Designing a nanobody against a Pedobacter response regulator

A glutamate, lying on a helix beside a second glutamate and a patch of hydrophobic side chains, marked the site studied here. The target was a response regulator from Pedobacter, possibly just one domain of it, and the binder was a nanobody of 121 residues. Every structure and binding effect described here was computed, and none was measured.

Target sequence: MGKKILAIDDDIDILSIFQLVLEEDGFEVITSQIGISPEALSLMLPDLILLDINIDGFPKSGVDICTEYKMHKAVEHVPVLLVSSEHNLEMLAASCKANGFLSKPFNITELTNKVKEFVSSEIN

Starting binder: QVQLVESGGGLVQPGGSLRLSCAASGIISSIYGGGWYRQAPGKQRELVARSTRRGRIKYADSVKGRFTISRDNDKSTVYLQMNSLKPEDTAVYYCNILEVYDDNNKPSLSWGQGTQVTVSS

Predicted complex (target, then binder):
């Protein structure tokens, strides 16, 4: 059974890229164009979260969201990768205790290698 | 850059069928996959069906068993066969294709301009 990845980004193009690339490698990719509460996340229990920082139309940044997750006992263990074009991305990831980061723009190899640092793929 | 043109939309009665086509033209160096999306007025664009490079196919729950995505590589065309259409399927349907340009494996997503599907009695 493939590992489950939740991708949160307001940009449907980025979400489509995540789905097409990562599902090719056997991951199950669930997408949301808005933030997901820690409570809703606890019902999903993904193996990894790809999280945008600037989420248009949502009142919290990905930095705020990641901070909430890491303070919530039921979901604090879920790895979070920040995926953003912010120039200070490494510092922002450290500030919210994200498990890693990936700069936009990224190539397919950068995306897949970063994801596989946290979850293994299953290809039947 | 690939140019995508959807066709095959129209007005159909509930229970009817339509076949959408997405014809790709231009330089197509490496296609990583693509899909069909739809957008009803006042709603966000949502996935209908997608197919990855190796042919992993996913359907939205609302269309499973009724819609079938397929591809004709010789014609660089992706199809969406829509059977048992319902009024809830009324939307503009868009195709997309993920290309990879140059040796850096950079993704490039292209969208068509859309084709209207209207299901009403």
């Amino acid at each position: 059974m493939g590992k489950k990845i939740l991708a949160i980004d307001d940009d449907i193009d980025i979400l489509s890229i995540f789905q097409l690339v990562l599902e090719e490698d056997g991951f199950e990719v669930i997408t949301s164009q808005i933030g997901i509460s820690p409570e809703a996340l606890s019902l999903m229990l993904p193996d990894l979260i790809l999280l945008d920082i600037n989420i248009d139309g949502f009142p919290k940044s990905g930095v705020d969201i990641c901070t909430e997750y890491k303070m919530h006992k039921a979901v604090e263990h879920v790895p979070v990768l920040l995926v953003s074009s912010e120039h200070n991305l490494e510092m922002l990831a450290a500030s919210c205790k994200a498990n890693g980061f990936l700069s936009k723009p990224f190539n397919i190899t950068e995306l897949t290698n970063k994801v596989k640092e946290f979850v293994s793929s299953e290809i039947n | 850059q690939v140019q995508l043109v959807e066709s095959g939309g129209g007005l159909v009665q509930p229970g009817g069928s339509l076949r959408l086509s997405c014809a790709a033209s231009g330089i197509i160096s490496s296609i990583y996959g693509g899909g069909w999306y739809r957008q009803a007025p006042g709603k966000q664009r949502e996935l209908v069906a997608r197919s990855t490079r190796r042919g992993r196919i996913k359907y939205a729950d609302s269309v499973k068993g009724r819609f079938t995505i397929s591809r004709d590589n010789d014609k660089s065309t992706v199809y969406l066969q829509m059977n048992s259409l319902k009024p809830e399927d009324t939307a503009v349907y868009y195709c997309n294709i993920l290309e990879v340009y140059d040796d850096n494996n950079k993704p490039s997503l292209s969208w068509g301009q859309g084709t209207q599907v209207t299901v009403s009695s």

Numbering ran sequentially along each chain and followed no antibody scheme. In the starting model, the binder's CDR2 faced that glutamate, target E24, and its neighbor E23. CDR3 covered target I17, L20 and the stretch around I108, while framework residues met I12, D13 and S16. Each trial altered the incumbent, the best design so far, and was compared with it.

The first trial combined L98M and L109Y in CDR3. Binder L98 had rested on target I17 and L20, and L109 on D13 and S16. The variant's predicted interaction lost strength against the incumbent. M98 kept the same partners, but Y109 traded target D13 for L20, and binder N105 lost its hydrogen bonds to target I108 and T109. The bulkier ring may have shifted the loop, though neither substitution was tested alone.

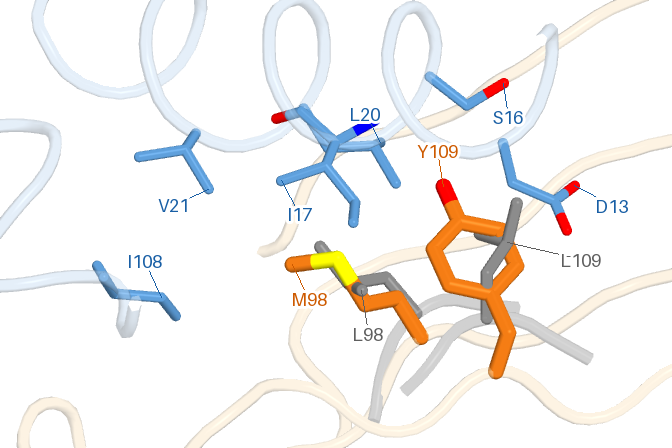
L109Y and L98M near target D13, S16, I17 and L20, with old side chains gray, new ones orange and target residues blue. These views use one predicted model apiece and draw its polar contacts as dashes; the text counts only contacts that most of the models share.

S108L changed a CDR3 serine that had no lasting contact with the target. It yielded a binder predicted to grip about as firmly as the incumbent, and was not kept. The leucine found no partner either, so its added hydrophobic surface presumably went unused.

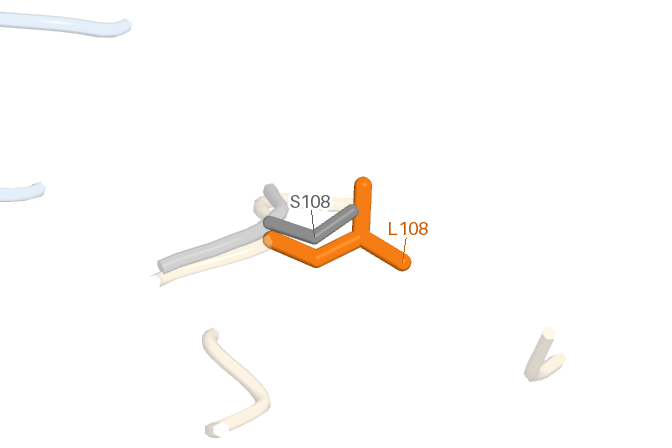
S108L, with no target residue near enough to draw.

D102E lengthened an acidic CDR3 side chain that also stood clear of the target. For this variant, predicted affinity rose, and it became the incumbent. E102 made no persistent contact itself. Elsewhere, binder R50 gained a hydrogen bond to target Q19, and R56 one to the backbone of E24. Any benefit was probably indirect, and the contacts did not reveal its route.

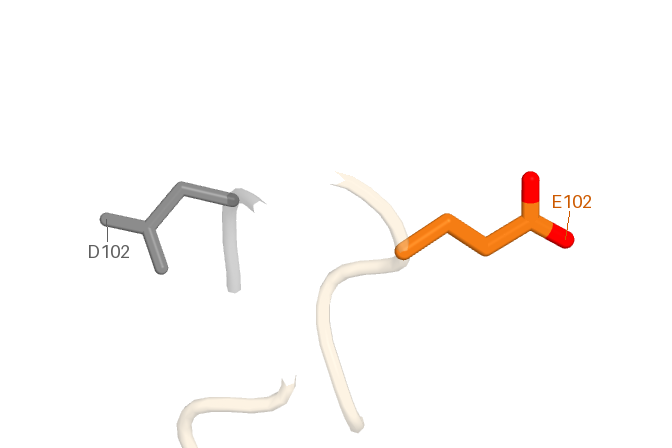
D102E, with the old binder laid onto the new pose and no target residue within drawing range.

R54M and L109F came next. Binder R54, in CDR2, had formed salt bridges with target E24 and D25, while L109 now touched D13 and I17. In the predictions, the pair appeared to compromise binding severely. F109 reached more of the helix, adding target S16 and L20, but M54 lost the salt bridges. Removing a positive charge beside acidic residues was a plausible cause, although the ring could have contributed.

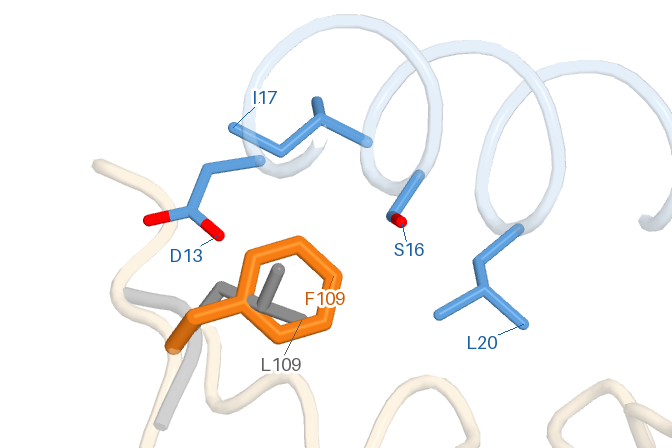
L109F beside target D13, S16, I17 and L20.

L98F enlarged the binder leucine that lay against target L20. As a result, a great deal of predicted affinity was lost. F98 touched target I17 and V21 as well as L20, but binder Y32 lost V21, and the hydrogen bonds from R50 to target Q19 and from R56 to E24 disappeared. The ring probably crowded its neighbors, so extra hydrophobic contact did not mean a better fit.

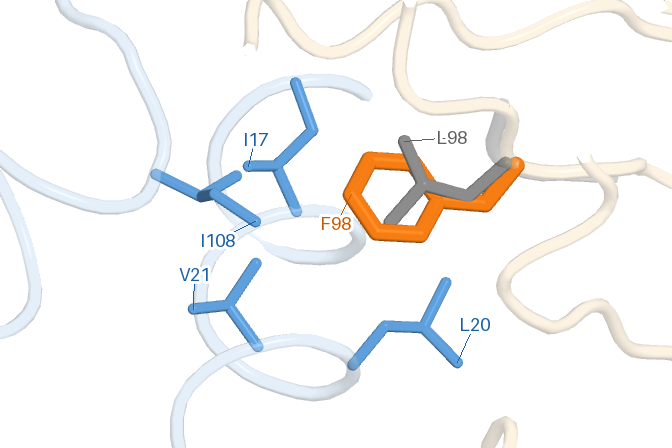
L98F among target I17, L20, V21 and I108.

G33R in CDR1 was paired with L98R. Binder G33 had only grazed target L20, against which L98 rested. Predicted engagement of the target waned sharply, and the variant could not be placed on it with confidence. There were thus no contacts to interpret, but two long, charged side chains were likely a poor match for a hydrophobic patch.

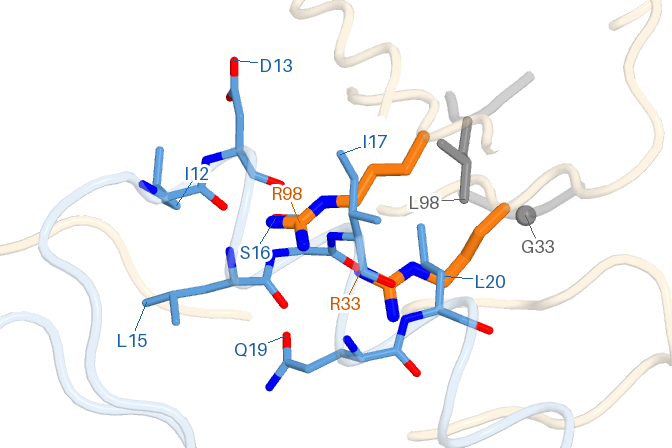
L98R and G33R near target S16, I17, Q19 and L20, with the variant laid onto the earlier design's pose.

G33M and P107L replaced the same glycine beside target L20 and a CDR3 proline that contacted target I17 and I108. The modelled interaction lost much of the incumbent's strength. M33 reached target L20 and V21, while binder Y32 lost V21, and L107 exchanged target I17 for F106. Crowding in CDR1 or the loss of proline's rigidity could each have been responsible.

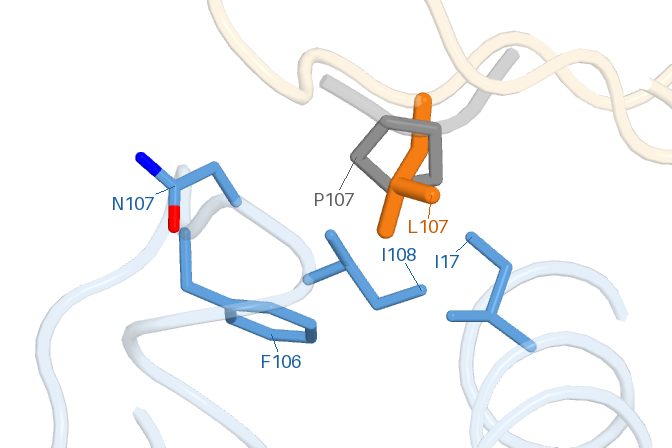
P107L near target I17, F106, N107 and I108.

R56I and K106M removed two positive charges. Binder R56, in CDR2, had hydrogen bonded to the backbone of target E23 and E24, and K106, in CDR3, had brushed target N107. The pair yielded a binder predicted to grip more firmly, and both substitutions were carried forward. I56 gave up the hydrogen bonds but stayed against target E24, and M106 settled onto target F106 and N107. Methionine against an aromatic ring was an attractive explanation, but the credit could not be divided.

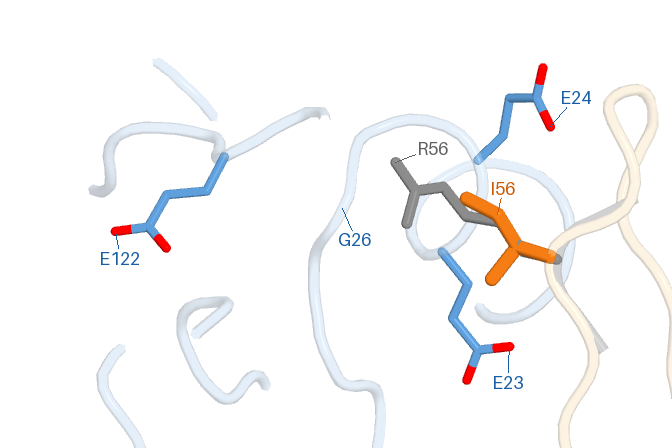
R56I near target E23, E24, G26 and E122.

R50F was tried with P107E. Binder R50, in CDR2, had a salt bridge to target E23, a hydrogen bond to Q19 and contact with L20, and P107 still lay on I17 and I108. For this variant, predicted affinity fell. F50 stayed against the helix without either polar interaction. E107 bonded to the backbone of target I108 but left I17, and the backbones of binder R53 and R54 lost their bonds to target E24. The new bond apparently could not repay these losses.

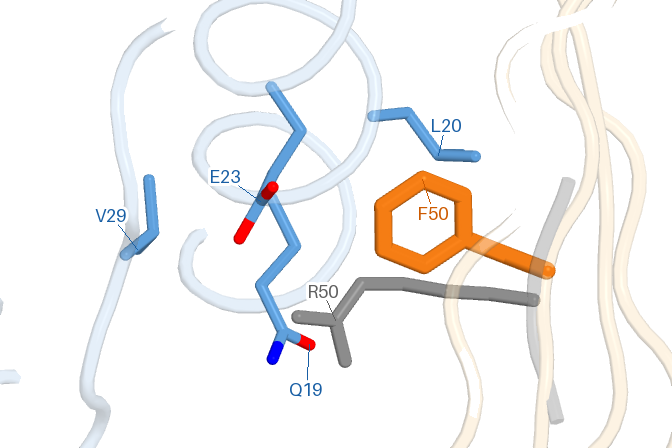
R50F beside target Q19, L20, E23 and V29.

G34P in CDR1 and S51E in CDR2 altered small residues that had each skimmed target L20. Together they appeared to compromise modelled binding. Neither new residue held a contact, and binder R50 lost its salt bridge to target E23 and its hold on Q19. Proline's backbone constraint or the added negative charge may have disturbed that arginine.

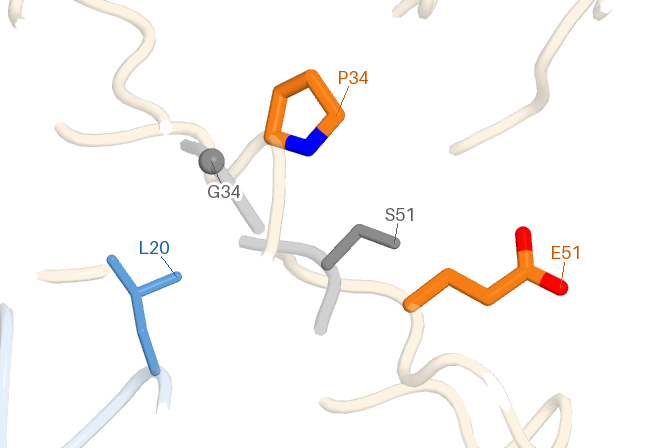
G34P and S51E with target L20.

G34F and N105I followed. Binder G34 sat at the fringe of target L20, while N105, in CDR3, touched target N107 and hydrogen bonded to I108 and T109. As a result of the pair, predicted affinity was lost by a wide margin. F34 still made only glancing contact. I105 met target I17, F106 and I108 but lacked the asparagine's hydrogen bonds, and binder N104 lost its bond to target N107. This suggested a role for polar contacts in positioning CDR3, though the bulk of F34 could also have mattered.

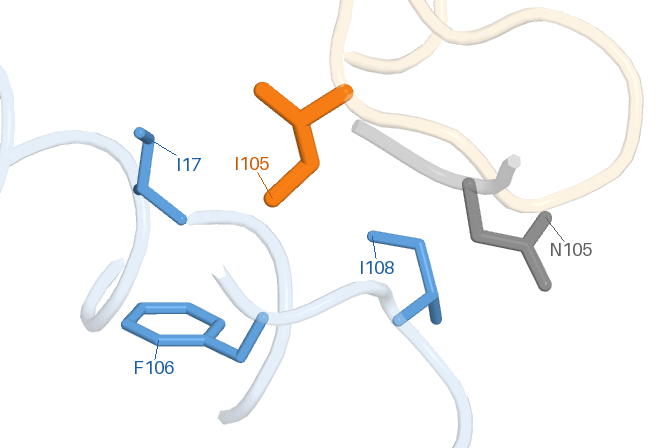
N105I near target I17, F106 and I108, with the old binder laid onto the new pose.

V100W and L109H both lay in CDR3, where V100 had touched target I108 and L109 had touched D13 and S16. Predicted engagement waned greatly. H109 added hydrogen bonds to target D13 and S16, but W100 found no partner beyond I108, and binder N104 and N105 lost their contacts with target N107. One or both rings may have pushed the loop out of position.

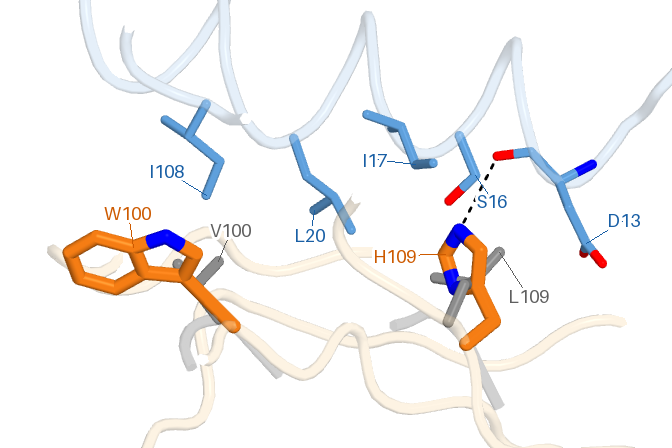
L109H and V100W near target D13, S16, I17, L20 and I108.

R54H was combined with L98R. Binder R54 had a salt bridge to target E24 and touched I123, while L98 leaned on L20. The predicted interaction was far weaker than the incumbent's, and no reliable arrangement of the complex emerged. Both variants carrying R98 had now behaved this way, which pointed to the cost of burying a charge against target L20.

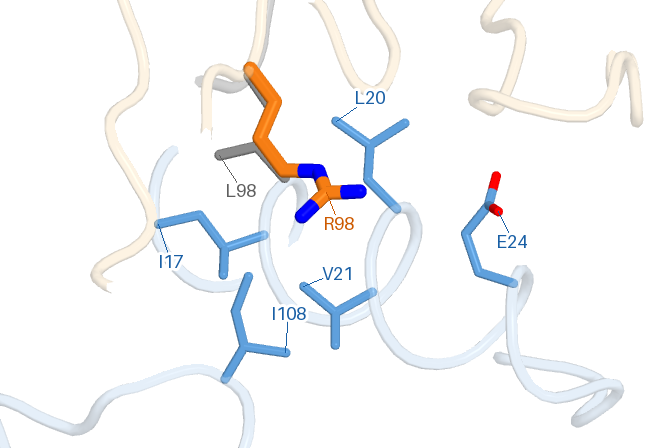
L98R near target I17, L20, V21, E24 and I108.

R54H was then paired with L98Q, altering the same contacts with target E24 and L20. This yielded a binder predicted to grip far less firmly than the incumbent. The complex could be modelled this time, suggesting that glutamine was less disruptive than arginine at 98. Q98 still touched target L20, but binder Y32 lost V21, E24 and I108, and H54 hydrogen bonded to target E24 without a salt bridge. Both substitutions may have contributed.

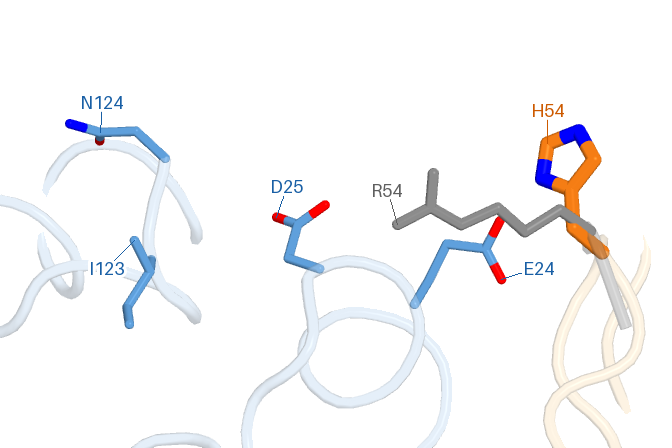
R54H near target E24, D25, I123 and N124.

G34N and I57T changed the glycine at the edge of target L20 and a CDR2 isoleucine with no stable target contact. For this variant, predicted affinity rose, making it the incumbent. N34 hardly reached L20, T57 stayed clear of the target, and binder R50 lost its hydrogen bond to target Q19 and its contact with L20. The contacts did not explain the gain.

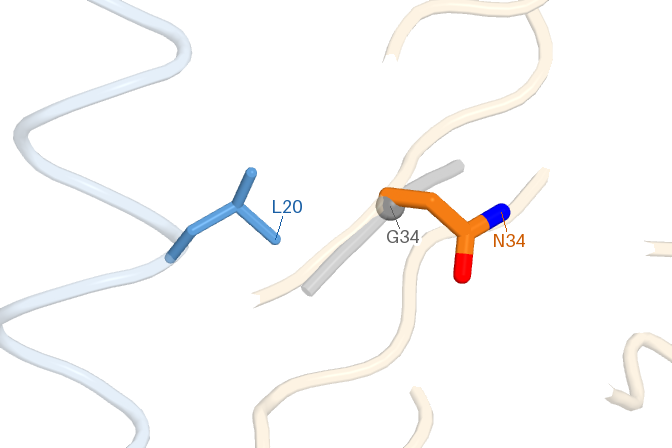
G34N beside target L20.

R50K and K58I both fell in CDR2. Binder R50 had touched target Q19 and formed a salt bridge with E23, which K58 only brushed. The pair appeared to compromise predicted binding. K50 kept the salt bridge but lost Q19, I58 lay against target E23, and binder T52 lost L20. Arginine's longer reach may have mattered, as may the second positive charge near E23.

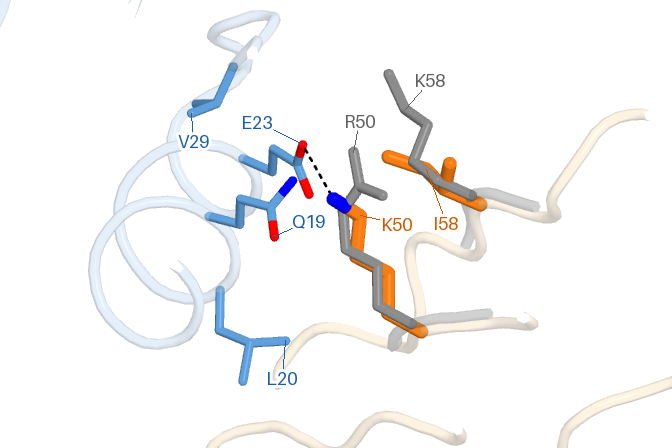
R50K and K58I near target Q19, L20, E23 and V29.

Y32N and R54S shortened two side chains. Binder Y32, in CDR1, had spanned target V21 and I108, and R54 had its salt bridge to E24. As a result of the pair, predicted affinity was lost. N32 no longer held the target, and S54 kept hydrogen bonds to E24 without the charge pairing. Either the missing aromatic surface or the missing charge could have accounted for the decline.

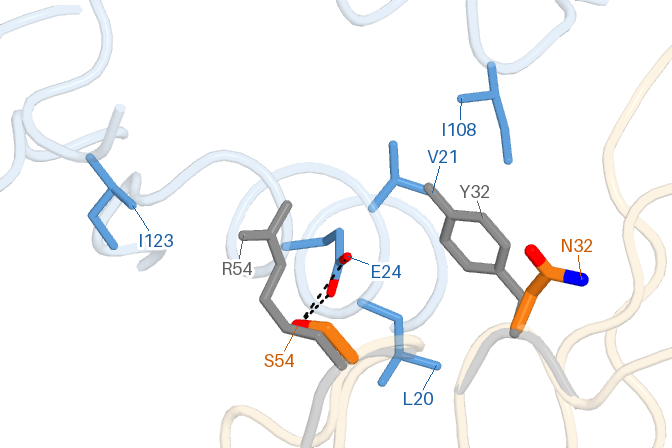
R54S and Y32N near target L20, V21, E24, I108 and I123.

The best design overall was the one produced by G34N and I57T, which also carried D102E, R56I and K106M. It was predicted to bind far better than the starting nanobody, and its interface was modelled with confidence.

Final binder: QVQLVESGGGLVQPGGSLRLSCAASGIISSIYGNGWYRQAPGKQRELVARSTRRGITKYADSVKGRFTISRDNDKSTVYLQMNSLKPEDTAVYYCNILEVYEDNNMPSLSWGQGTQVTVSS

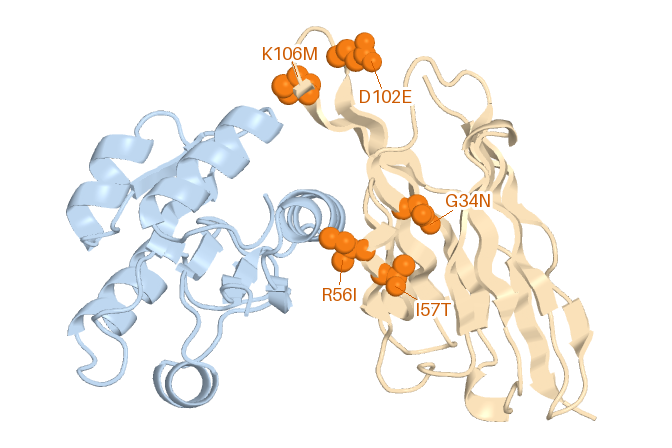
The whole final complex, with the target pale blue, the binder pale orange and side chains that differ from the start as orange spheres.

The predictions favored a binder that met the target's acidic residues with positive charge and its hydrophobic patch with closely fitting side chains. Binder R50 paired with target E23, and R53 and R54 with E24. Leucine at binder 98 suited target L20, while Y32, V100 and P107 covered V21, I108 and I17. Binder N104 and N105 supplied hydrogen bonds along target N107 to T109, and Y37, R45, L109 and W111 covered the helix from I12 to I17. The favored changes lay around this core, including hydrophobic side chains at binder 56 and 106.

The predictions disfavored a ring or a charge at binder 98, long side chains at 33, rings at 109, and replacement of R50, R54, N105 or P107. Only the case against phenylalanine at 98 rested on a single substitution, so the other warnings, drawn from paired changes, were less certain.